Substitutions in a minibinder against a DUF3158 family protein

The target is a DUF3158 family protein.

Target sequence: MNEFYKDEYANTLSSTDYQFAKQHLSLKGLLKPFKGKGEYEILLQEIESHLSRLENIAERLINDTRDKLPIKYLPFYLKKRRLSNGSVYLSWKYKKIVIVDGKTSRTEIEGKRLILDALEQNNLSHEDKNFIRQLEIDRLTLNFQMRVCIRIRHLINEMLPKFDELNTN

Starting minibinder: SLSPEEREKTEIMITIAKNLAKENPQVRNEAYQLIDILYALLPSPSGKFTKAQRRKAKRLTREIFKKLGADGNPELKATEDYFMDFL

The two are predicted to dock like this:
């Protein structure tokens, strides 16, 4: 069995992570005929659990980029950003340092297209480019799944008070 | 091994060299060689360049900043001085 392939699966979104999401957040589960507030509260708990799992995966991707990315010549890193709605997403950043009057001046620049530019360069091996491609796929997948879960949570939270309005005891 | 201050400066120099390599194709090969020497210093038990490494790092630095036109650019000259003060 390919040792590097197993390591990539263990440190990114795995088939186990997808099976968990399929089991709990399927379209069938979301569109079933809910009979009361309690079933929405259970779905909310499942969403919260998956959001926690996605944040753990985000931290693993940041660490993998720092520790495993074969980019000693490339100044890119992944940064986690939390939006006011609680959503987490990962973006590529680029650190620039200049010397002004003998002192460092640091800026953080958006690395939005820099990964694609790196993949076009001849100074990286096929294996390195494939690893970078997989990281970018995982970043995009994580960001997408985070958006979906946050929006479902929002919808459930809007729905729950409406059930309260219907209850008279 | 490198002190915390020396480690930080080495990492800053690596970052600057990466910036130069990315932005200036004409010095990319020299910048990559300089980065390799700087990275070798990070795990070094002595925290010191060999005499050969130090000589090569100084030469590469001068070549890079000459090609970038540092003689006519105070910011580039200051950056070259930053490297040379450590080397």
């Amino acid at each position: 069995m390919n040792e590097f392939y197993k390591d990539e699966y263990a440190n990114t979104l795995s088939s186990t992570d997808y099976q968990f999401a399929k089991q709990h957040l399927s379209l069938k589960g979301l569109l079933k005929p809910f009979k009361g507030k309690g079933e929405y509260e259970i779905l909310l708990q499942e969403i919260e659990s998956h959001l926690s799992r996605l944040e753990n995966i985000a931290e693993r991707l940041i660490n993998d980029t720092r520790d495993k990315l074969p980019i000693k010549y490339l100044p890119f890193y992944l940064k986690k950003r939390r939006l006011s709605n609680g959503s987490v997403y990962l973006s590529w950043k680029y650190k620039k340092i200049v010397i002004v009057d003998g002192k460092t001046s640091r800026t953080e620049i958006e690395g939005k297209r820099l990964i694609l530019d790196a993949l076009e360069q001849n100074n990286l091996s096929h294996e390195d480019k494939n690893f970078i491609r997989q990281l970018e796929i995982d970043r995009l997948t994580l960001n997408f799944q985070m958006r979906v879960c946050i929006r479902i949570r929002h919808l459930i939270n809007e729905m729950l008070p409406k059930f309260d309005e219907l209850n008279t005891n | 091994s490198l002190s915390p201050e020396e480690r930080e400066k080495t990492e800053i120099m690596i970052t600057i060299a990466k910036n130069l390599a990315k932005e200036n194709p004409q010095v990319r090969n020299e910048a990559y060689q300089l980065i390799d020497i700087l990275y070798a210093l990070l795990p070094s038990p002595s925290g010191k360049f060999t005499k050969a490494q130090r000589r090569k790092a100084k030469r590469l630095t001068r070549e890079i900043f000459k090609k970038l036109g540092a003689d006519g650019n105070p910011e580039l000259k200051a950056t070259e001085d930053y490297f040379m003060d450590f080397l």

All structures and binding effects here are computed rather than measured, and they may be mistaken.

Q: In the binder's first helix, Thr15 rests against the target's Lys95 and Ile97. Hypothetically, would T15V make this minibinder worse at binding the target or better?

A: Neither, in the prediction. Valine keeps the same partners, with small contact shifts elsewhere, so threonine's hydroxyl is probably dispensable. The starting design remains the reference, the best so far, on which each round builds.

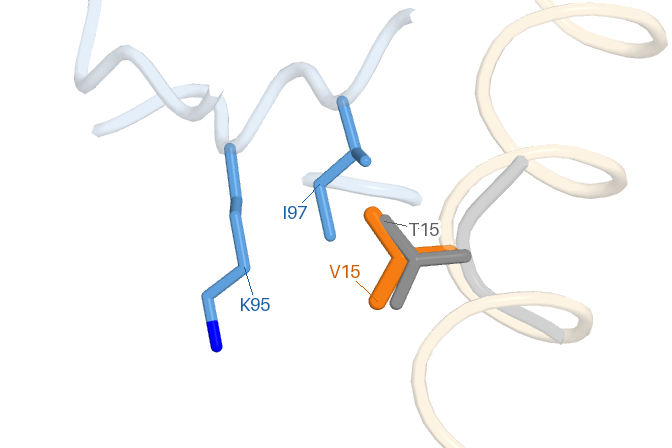
T15V beside the target's Lys95 and Ile97, with the old side chain gray, the new one orange and target residues blue. These views use one predicted model apiece and draw its polar contacts as dashes; the text follows the consensus of the predictions, so the two can differ.

Q: The binder's Glu30, in helix 2, has no lasting contact with the target. What is the best estimate for E30D: does it strengthen, weaken or preserve binding?

A: It strengthens binding, by this estimate. The shorter aspartate makes no lasting contact either, so the interface offers no explanation. E30D joins the reference.

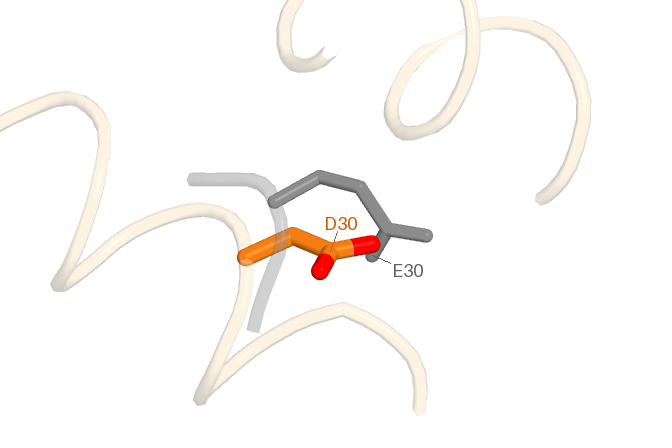
E30D, with no target residue near enough to draw.

Q: Ile16, in the binder's first helix, sits against the target's strand residues Ile97 and Ile99. How does I16M alter predicted recognition?

A: Recognition worsens sharply, and the binder can no longer be placed reliably on the target. Methionine is also hydrophobic, but it is longer and more flexible, which suggests this patch needs isoleucine's compact, branched shape. Ile16 stays.

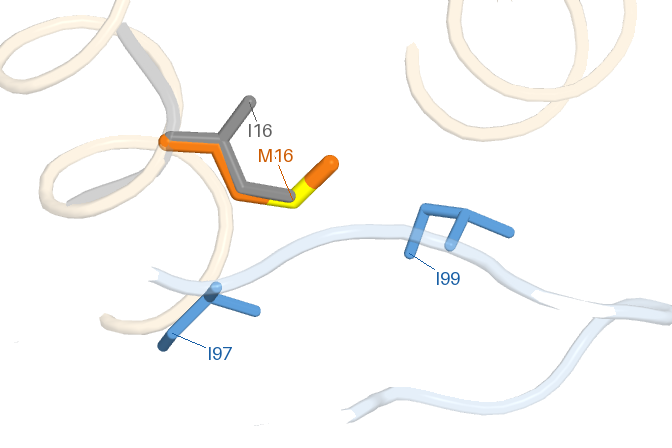
I16M overlaid on the reference's pose, with the target's Ile97 and Ile99.

Q: Thr79, in the binder's fourth helix, touches the target's Ile99. Is T79R enhancing, neutral or detrimental for predicted affinity?

A: Detrimental. Arginine hydrogen bonds to the backbone of the target's Ile97 but gives up the Ile99 contact. The binder's Asn19 loses its own bond to that backbone and its contact with the target's Lys96, while the binder's Lys22 leaves the target's Tyr94. The long, charged side chain seems to disturb more than it adds, and Thr79 is kept.

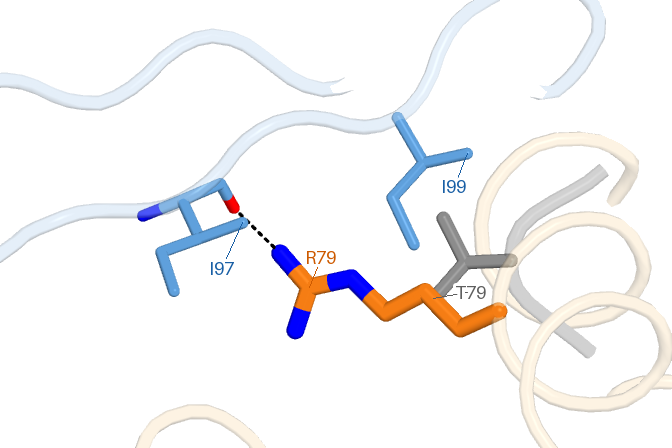
T79R with the target's Ile97 and Ile99.

Q: From helix 1, the binder's Lys18 hydrogen bonds to the backbone of the target's Lys72 and lies along Tyr73, Leu74 and Pro75. Would K18A be expected to leave the design worse at holding the target, or better?

A: Neither, in the prediction. Alanine retains only Pro75. The binder's Tyr39 also loses its bond to the target's Lys72 backbone, while the binder's Tyr32 gains one to the target's Asn123. Lysine's contacts apparently add little on balance. The reference is unchanged.

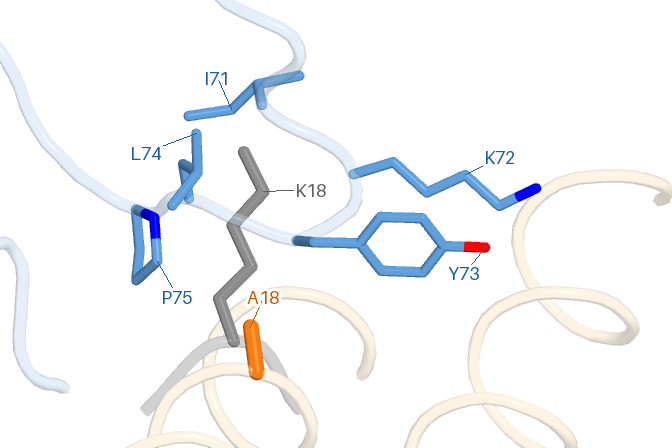
K18A next to the target's Ile71 through Pro75.

Q: The binder's Tyr32, in helix 2, leans on the target's Tyr73 and Asn123 and hydrogen bonds to Gln121. Should we expect Y32H to strengthen, weaken or preserve binding?

A: It weakens predicted binding greatly, leaving no dependable model of the complex. Histidine's smaller, more polar ring may be unable to cover the target's Tyr73 while reaching the neighboring loop. Tyr32 stays.

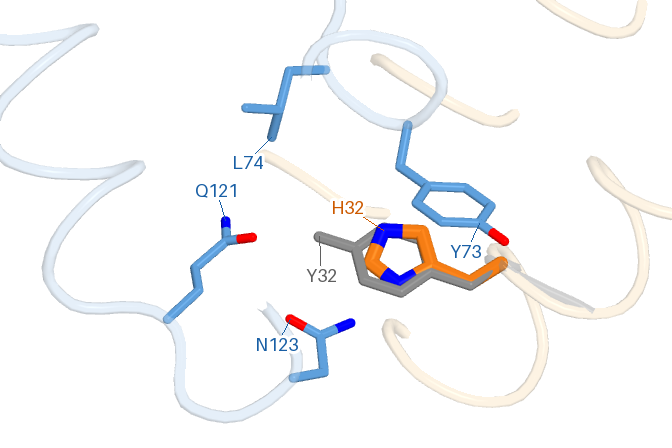
Y32H overlaid on the reference's pose, with the target's Tyr73, Leu74, Gln121 and Asn123.

Q: The binder's Lys18 meets the target from Lys72 to Pro75, and its Glu75, in helix 4, only grazes the target's Val98 and Ile99. How do K18F and E75W together alter modelled recognition?

A: Recognition becomes far worse, with no trustworthy binding arrangement. Either large ring could crowd the interface, and this round cannot separate their effects. Neither is kept.

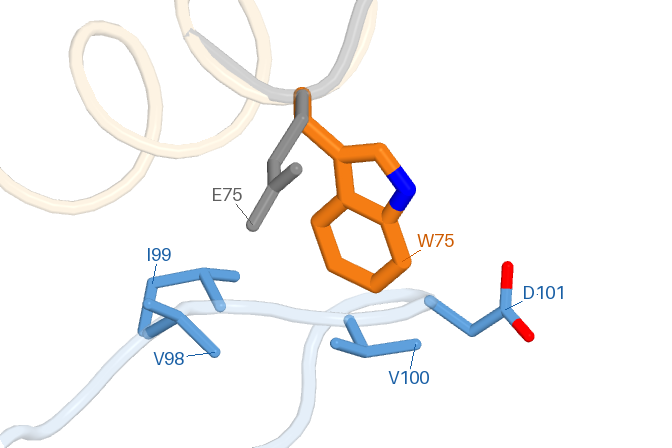
E75W overlaid on the reference's pose, with the target's Val98, Ile99, Val100 and Asp101.

Q: Lys22, in the binder's first helix, contacts the target's Pro75, Tyr94 and Leu114. How would you classify the predicted effect of K22W on affinity: enhancing, neutral or detrimental?

A: Enhancing. Tryptophan keeps those partners and adds the target's Leu74, Phe76, Asp117, Ala118 and Gln121. Its broad ring probably fills a largely hydrophobic hollow that the slender lysine only partly covers. K22W is carried forward.

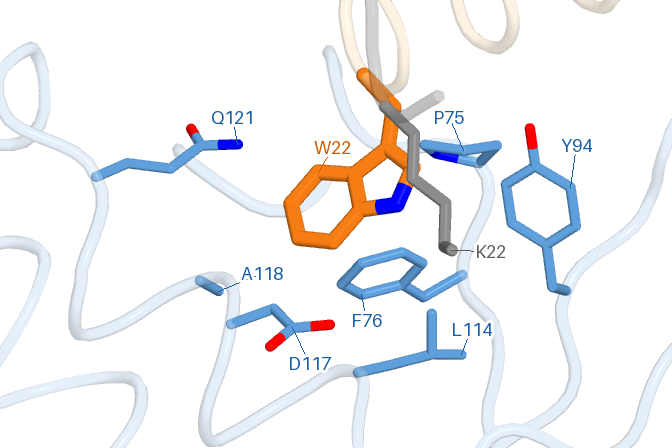
K22W among the target's Pro75, Phe76, Tyr94, Leu114, Asp117, Ala118 and Gln121.

Q: Gln26 lies in a binder loop and makes no consistent contact with the target. With Q26E, would the design be expected to bind less well, or better?

A: Neither. Glutamate also stays clear of the target, so the added charge presumably has little to act on. The reference keeps Gln26.

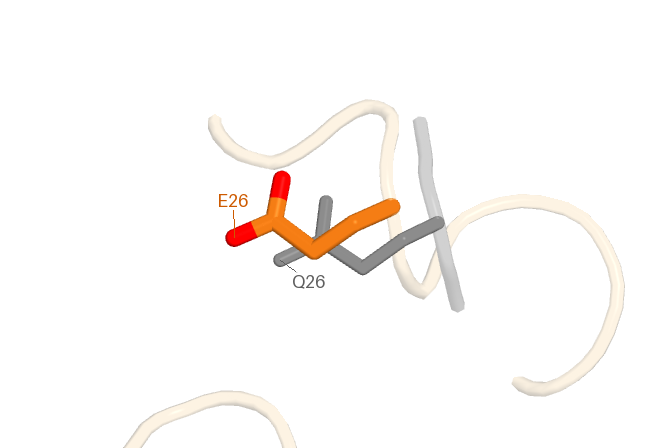
Q26E, with no target residue close enough to show.

Q: The binder's Tyr39, in helix 2, rests on the target's Lys72 and hydrogen bonds to its backbone, while the binder's Glu75 now has no persistent target contact. Do Y39N and E75Q together strengthen, weaken or preserve estimated binding?

A: They strengthen it, by this estimate. Asn39 only brushes the target's Lys72, Gln75 has no regular partner, and the binder's Ile12 picks up the target's Arg106. The binder may settle a little differently, but these contacts do not clearly explain the gain, and neither substitution can be credited alone. Both enter the reference.

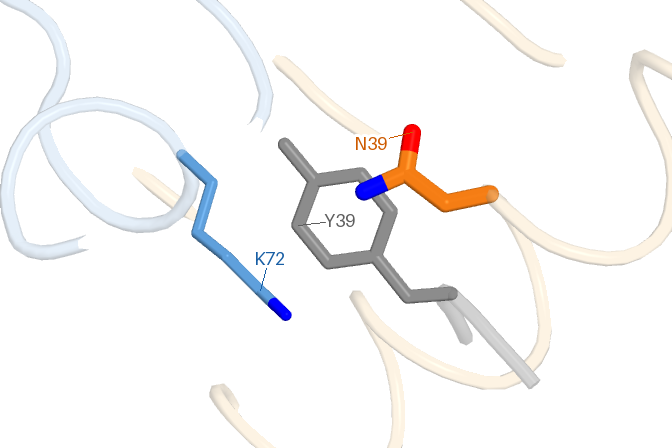
Y39N with the target's Lys72.

Q: The binder's Thr79 still sits against the target's Ile99. How does T79V alter predicted recognition?

A: Recognition is essentially unchanged. Valine holds the same contact. Given the arginine result, a small, branched side chain seems to suit this spot, with or without a hydroxyl. Thr79 remains.

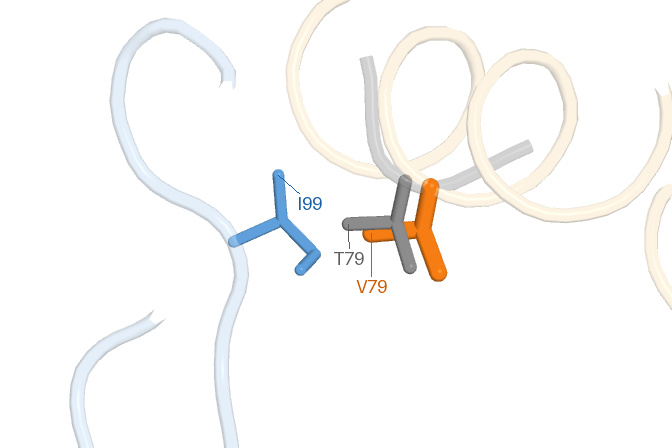
T79V with the target's Ile99.

Q: Tyr82, in the binder's fourth helix, also lies against the target's Ile99. Is the computed effect of Y82F on affinity enhancing, neutral or detrimental?

A: Neutral. Phenylalanine preserves the contact, implying that the hydroxyl contributes little. The reference keeps Tyr82.

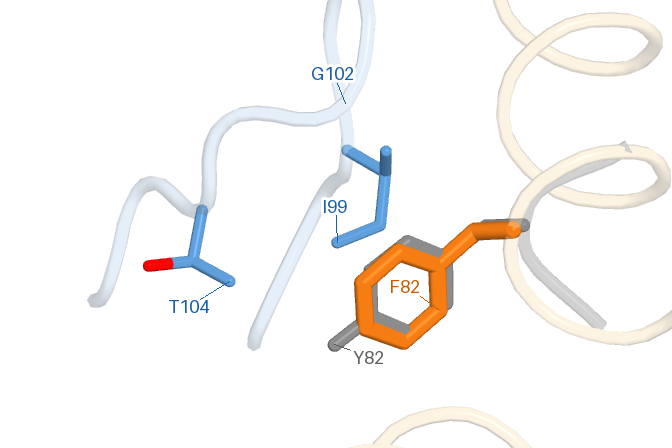
Y82F near the target's Ile99, Gly102 and Thr104.

Q: In helix 1, the binder's Glu8 forms a salt bridge with the target's Arg106. Hypothetically, would E8F leave this minibinder worse at binding the target or better?

A: Worse, according to the prediction. Phenylalanine touches Arg106, but a ring is likely a poor replacement for an opposite charge. The binder's Ile12 also loses Arg106, and its Trp22 loses the target's Asn123. New contacts from the binder's Asn19 and Trp22 to the target's Tyr94 do not appear to compensate. Glu8 stays.

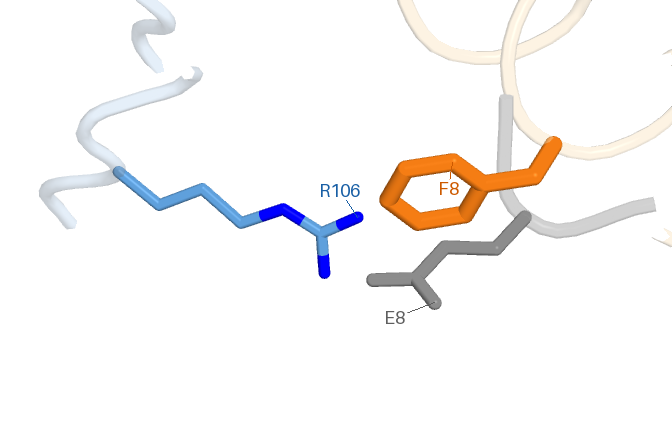
E8F with the target's Arg106.

Q: The binder's Lys18 now lies along the target's Tyr73, Leu74 and Pro75. What is the best estimate for K18Y: stronger, weaker or preserved binding?

A: Much weaker, by this estimate. Tyrosine contacts the target's Ile71, Lys72 and Pro75. The binder's Asn19 and Trp22 gain contacts with the target's Tyr94, but Trp22 loses Asn123 and Leu124. Since alanine is tolerated at position 18, the likely trouble is a rigid ring shifting the helix, which could also account for the earlier pair containing K18F. Lys18 is retained.

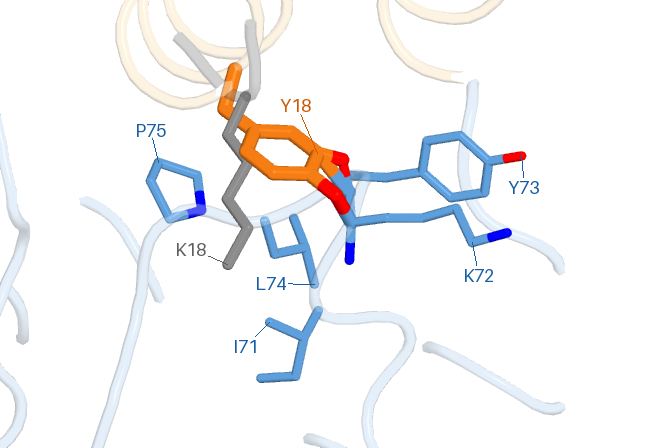
K18Y beside the target's Ile71 through Pro75.

Q: Glu23, in the binder's first helix, hydrogen bonds to the target's Tyr94 and forms a salt bridge with Lys96. How does E23R alter modelled recognition?

A: Recognition stays about the same, although arginine keeps neither interaction and finds no stable replacement. Perhaps these polar contacts offer little advantage over contact with water. The reference keeps Glu23.

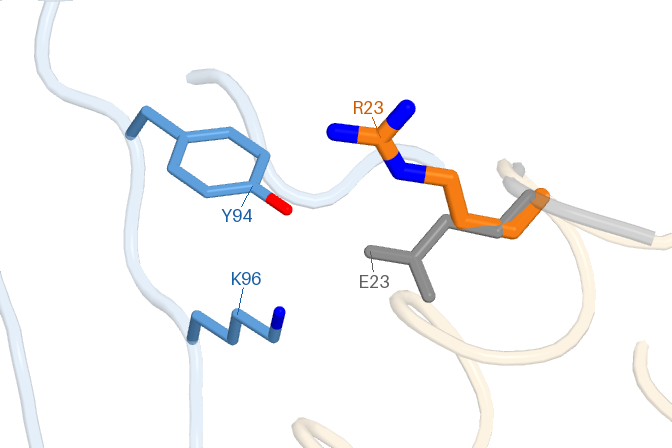
E23R with the target's Tyr94 and Lys96.

Q: The binder's Asn19, in helix 1, hydrogen bonds to the target's backbone at Lys95 and Ile97 and touches Lys96, while its Glu23 engages the target's Tyr94 and Lys96. Are N19H and E23R together enhancing, neutral or detrimental for predicted affinity?

A: Detrimental. His19 trades the backbone bonds for packing and a hydrogen bond with the target's Tyr94. Arg23 again has no lasting partner, and the binder's Trp22 loses packing against the target's Asn123. Because E23R alone is neutral, N19H is the probable cause: asparagine's amide can donate and accept hydrogen bonds along a strand edge in a geometry that histidine may not match. Neither is adopted.

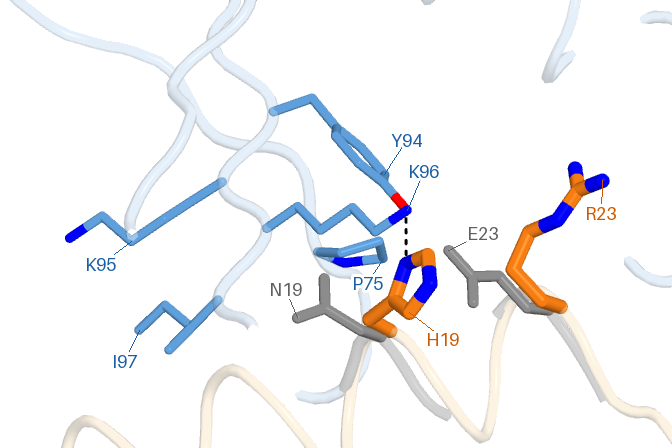
N19H and E23R with the target's Pro75, Tyr94, Lys95, Lys96 and Ile97.

Q: In helix 1, the binder's Ile12 contacts the target's Ile97, Thr104 and Arg106. The binder's Trp22 nestles among the target's Leu74, Pro75, Phe76, Ala118, Asn123 and Leu124, and bonds to Asn123 through its own backbone. With I12M and W22D together, is the design predicted to be worse at gripping the target, or better?

A: Far worse, with no reliable placement of the binder. Aspartate would put a small, charged group where tryptophan covers hydrophobic surface, and methionine may fit the strands less well than isoleucine. Their shares cannot be separated, and both are dropped.

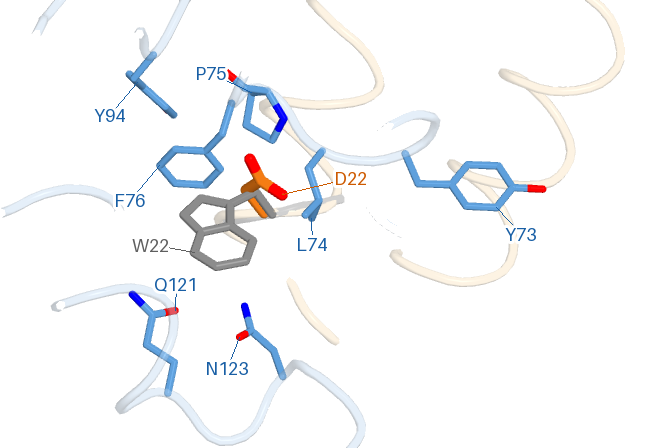
W22D overlaid on the reference's pose, with the target's Tyr73, Leu74, Pro75, Phe76, Tyr94, Gln121 and Asn123.

The best design overall carries E30D, K22W, Y39N and E75Q. It is predicted to bind far better than the start, with a confidently modelled interface.

Final minibinder: SLSPEEREKTEIMITIAKNLAWENPQVRNDAYQLIDILNALLPSPSGKFTKAQRRKAKRLTREIFKKLGADGNPQLKATEDYFMDFL

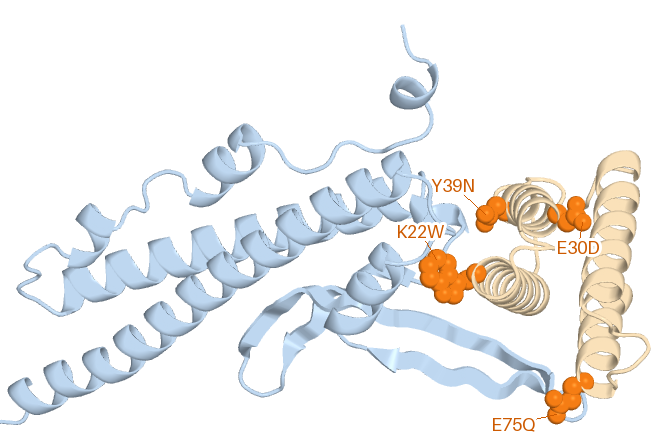
The final complex, with the target pale blue, the binder pale orange and the side chains that differ from the start as orange spheres.

The predictions favor a binder whose first helix carries most of the interface. They favor tryptophan at binder position 22, over the target's Leu74, Pro75 and Phe76, and asparagine at 19, bonding to the target's strand backbone. Isoleucine suits 16, against the target's Ile97 and Ile99, and glutamate suits 8, opposite the target's Arg106. The binder's Ile12 also lies on these strands, though it is never changed alone. In helix 2, tyrosine is favored at 32 against the target's Tyr73, supported by the binder's untested Ile35 and Asp36.

There is more latitude elsewhere on the binder: threonine or valine at 15 and 79, lysine or alanine at 18, glutamate or arginine at 23, and tyrosine or phenylalanine at 82. Asp30 and the pairing of Asn39 with Gln75 are favored without a clear structural reason. The predictions argue against aromatic bulk at 18, methionine at 16, histidine at 32 and probably at 19, arginine at 79, and trading the salt bridge at 8 for a ring.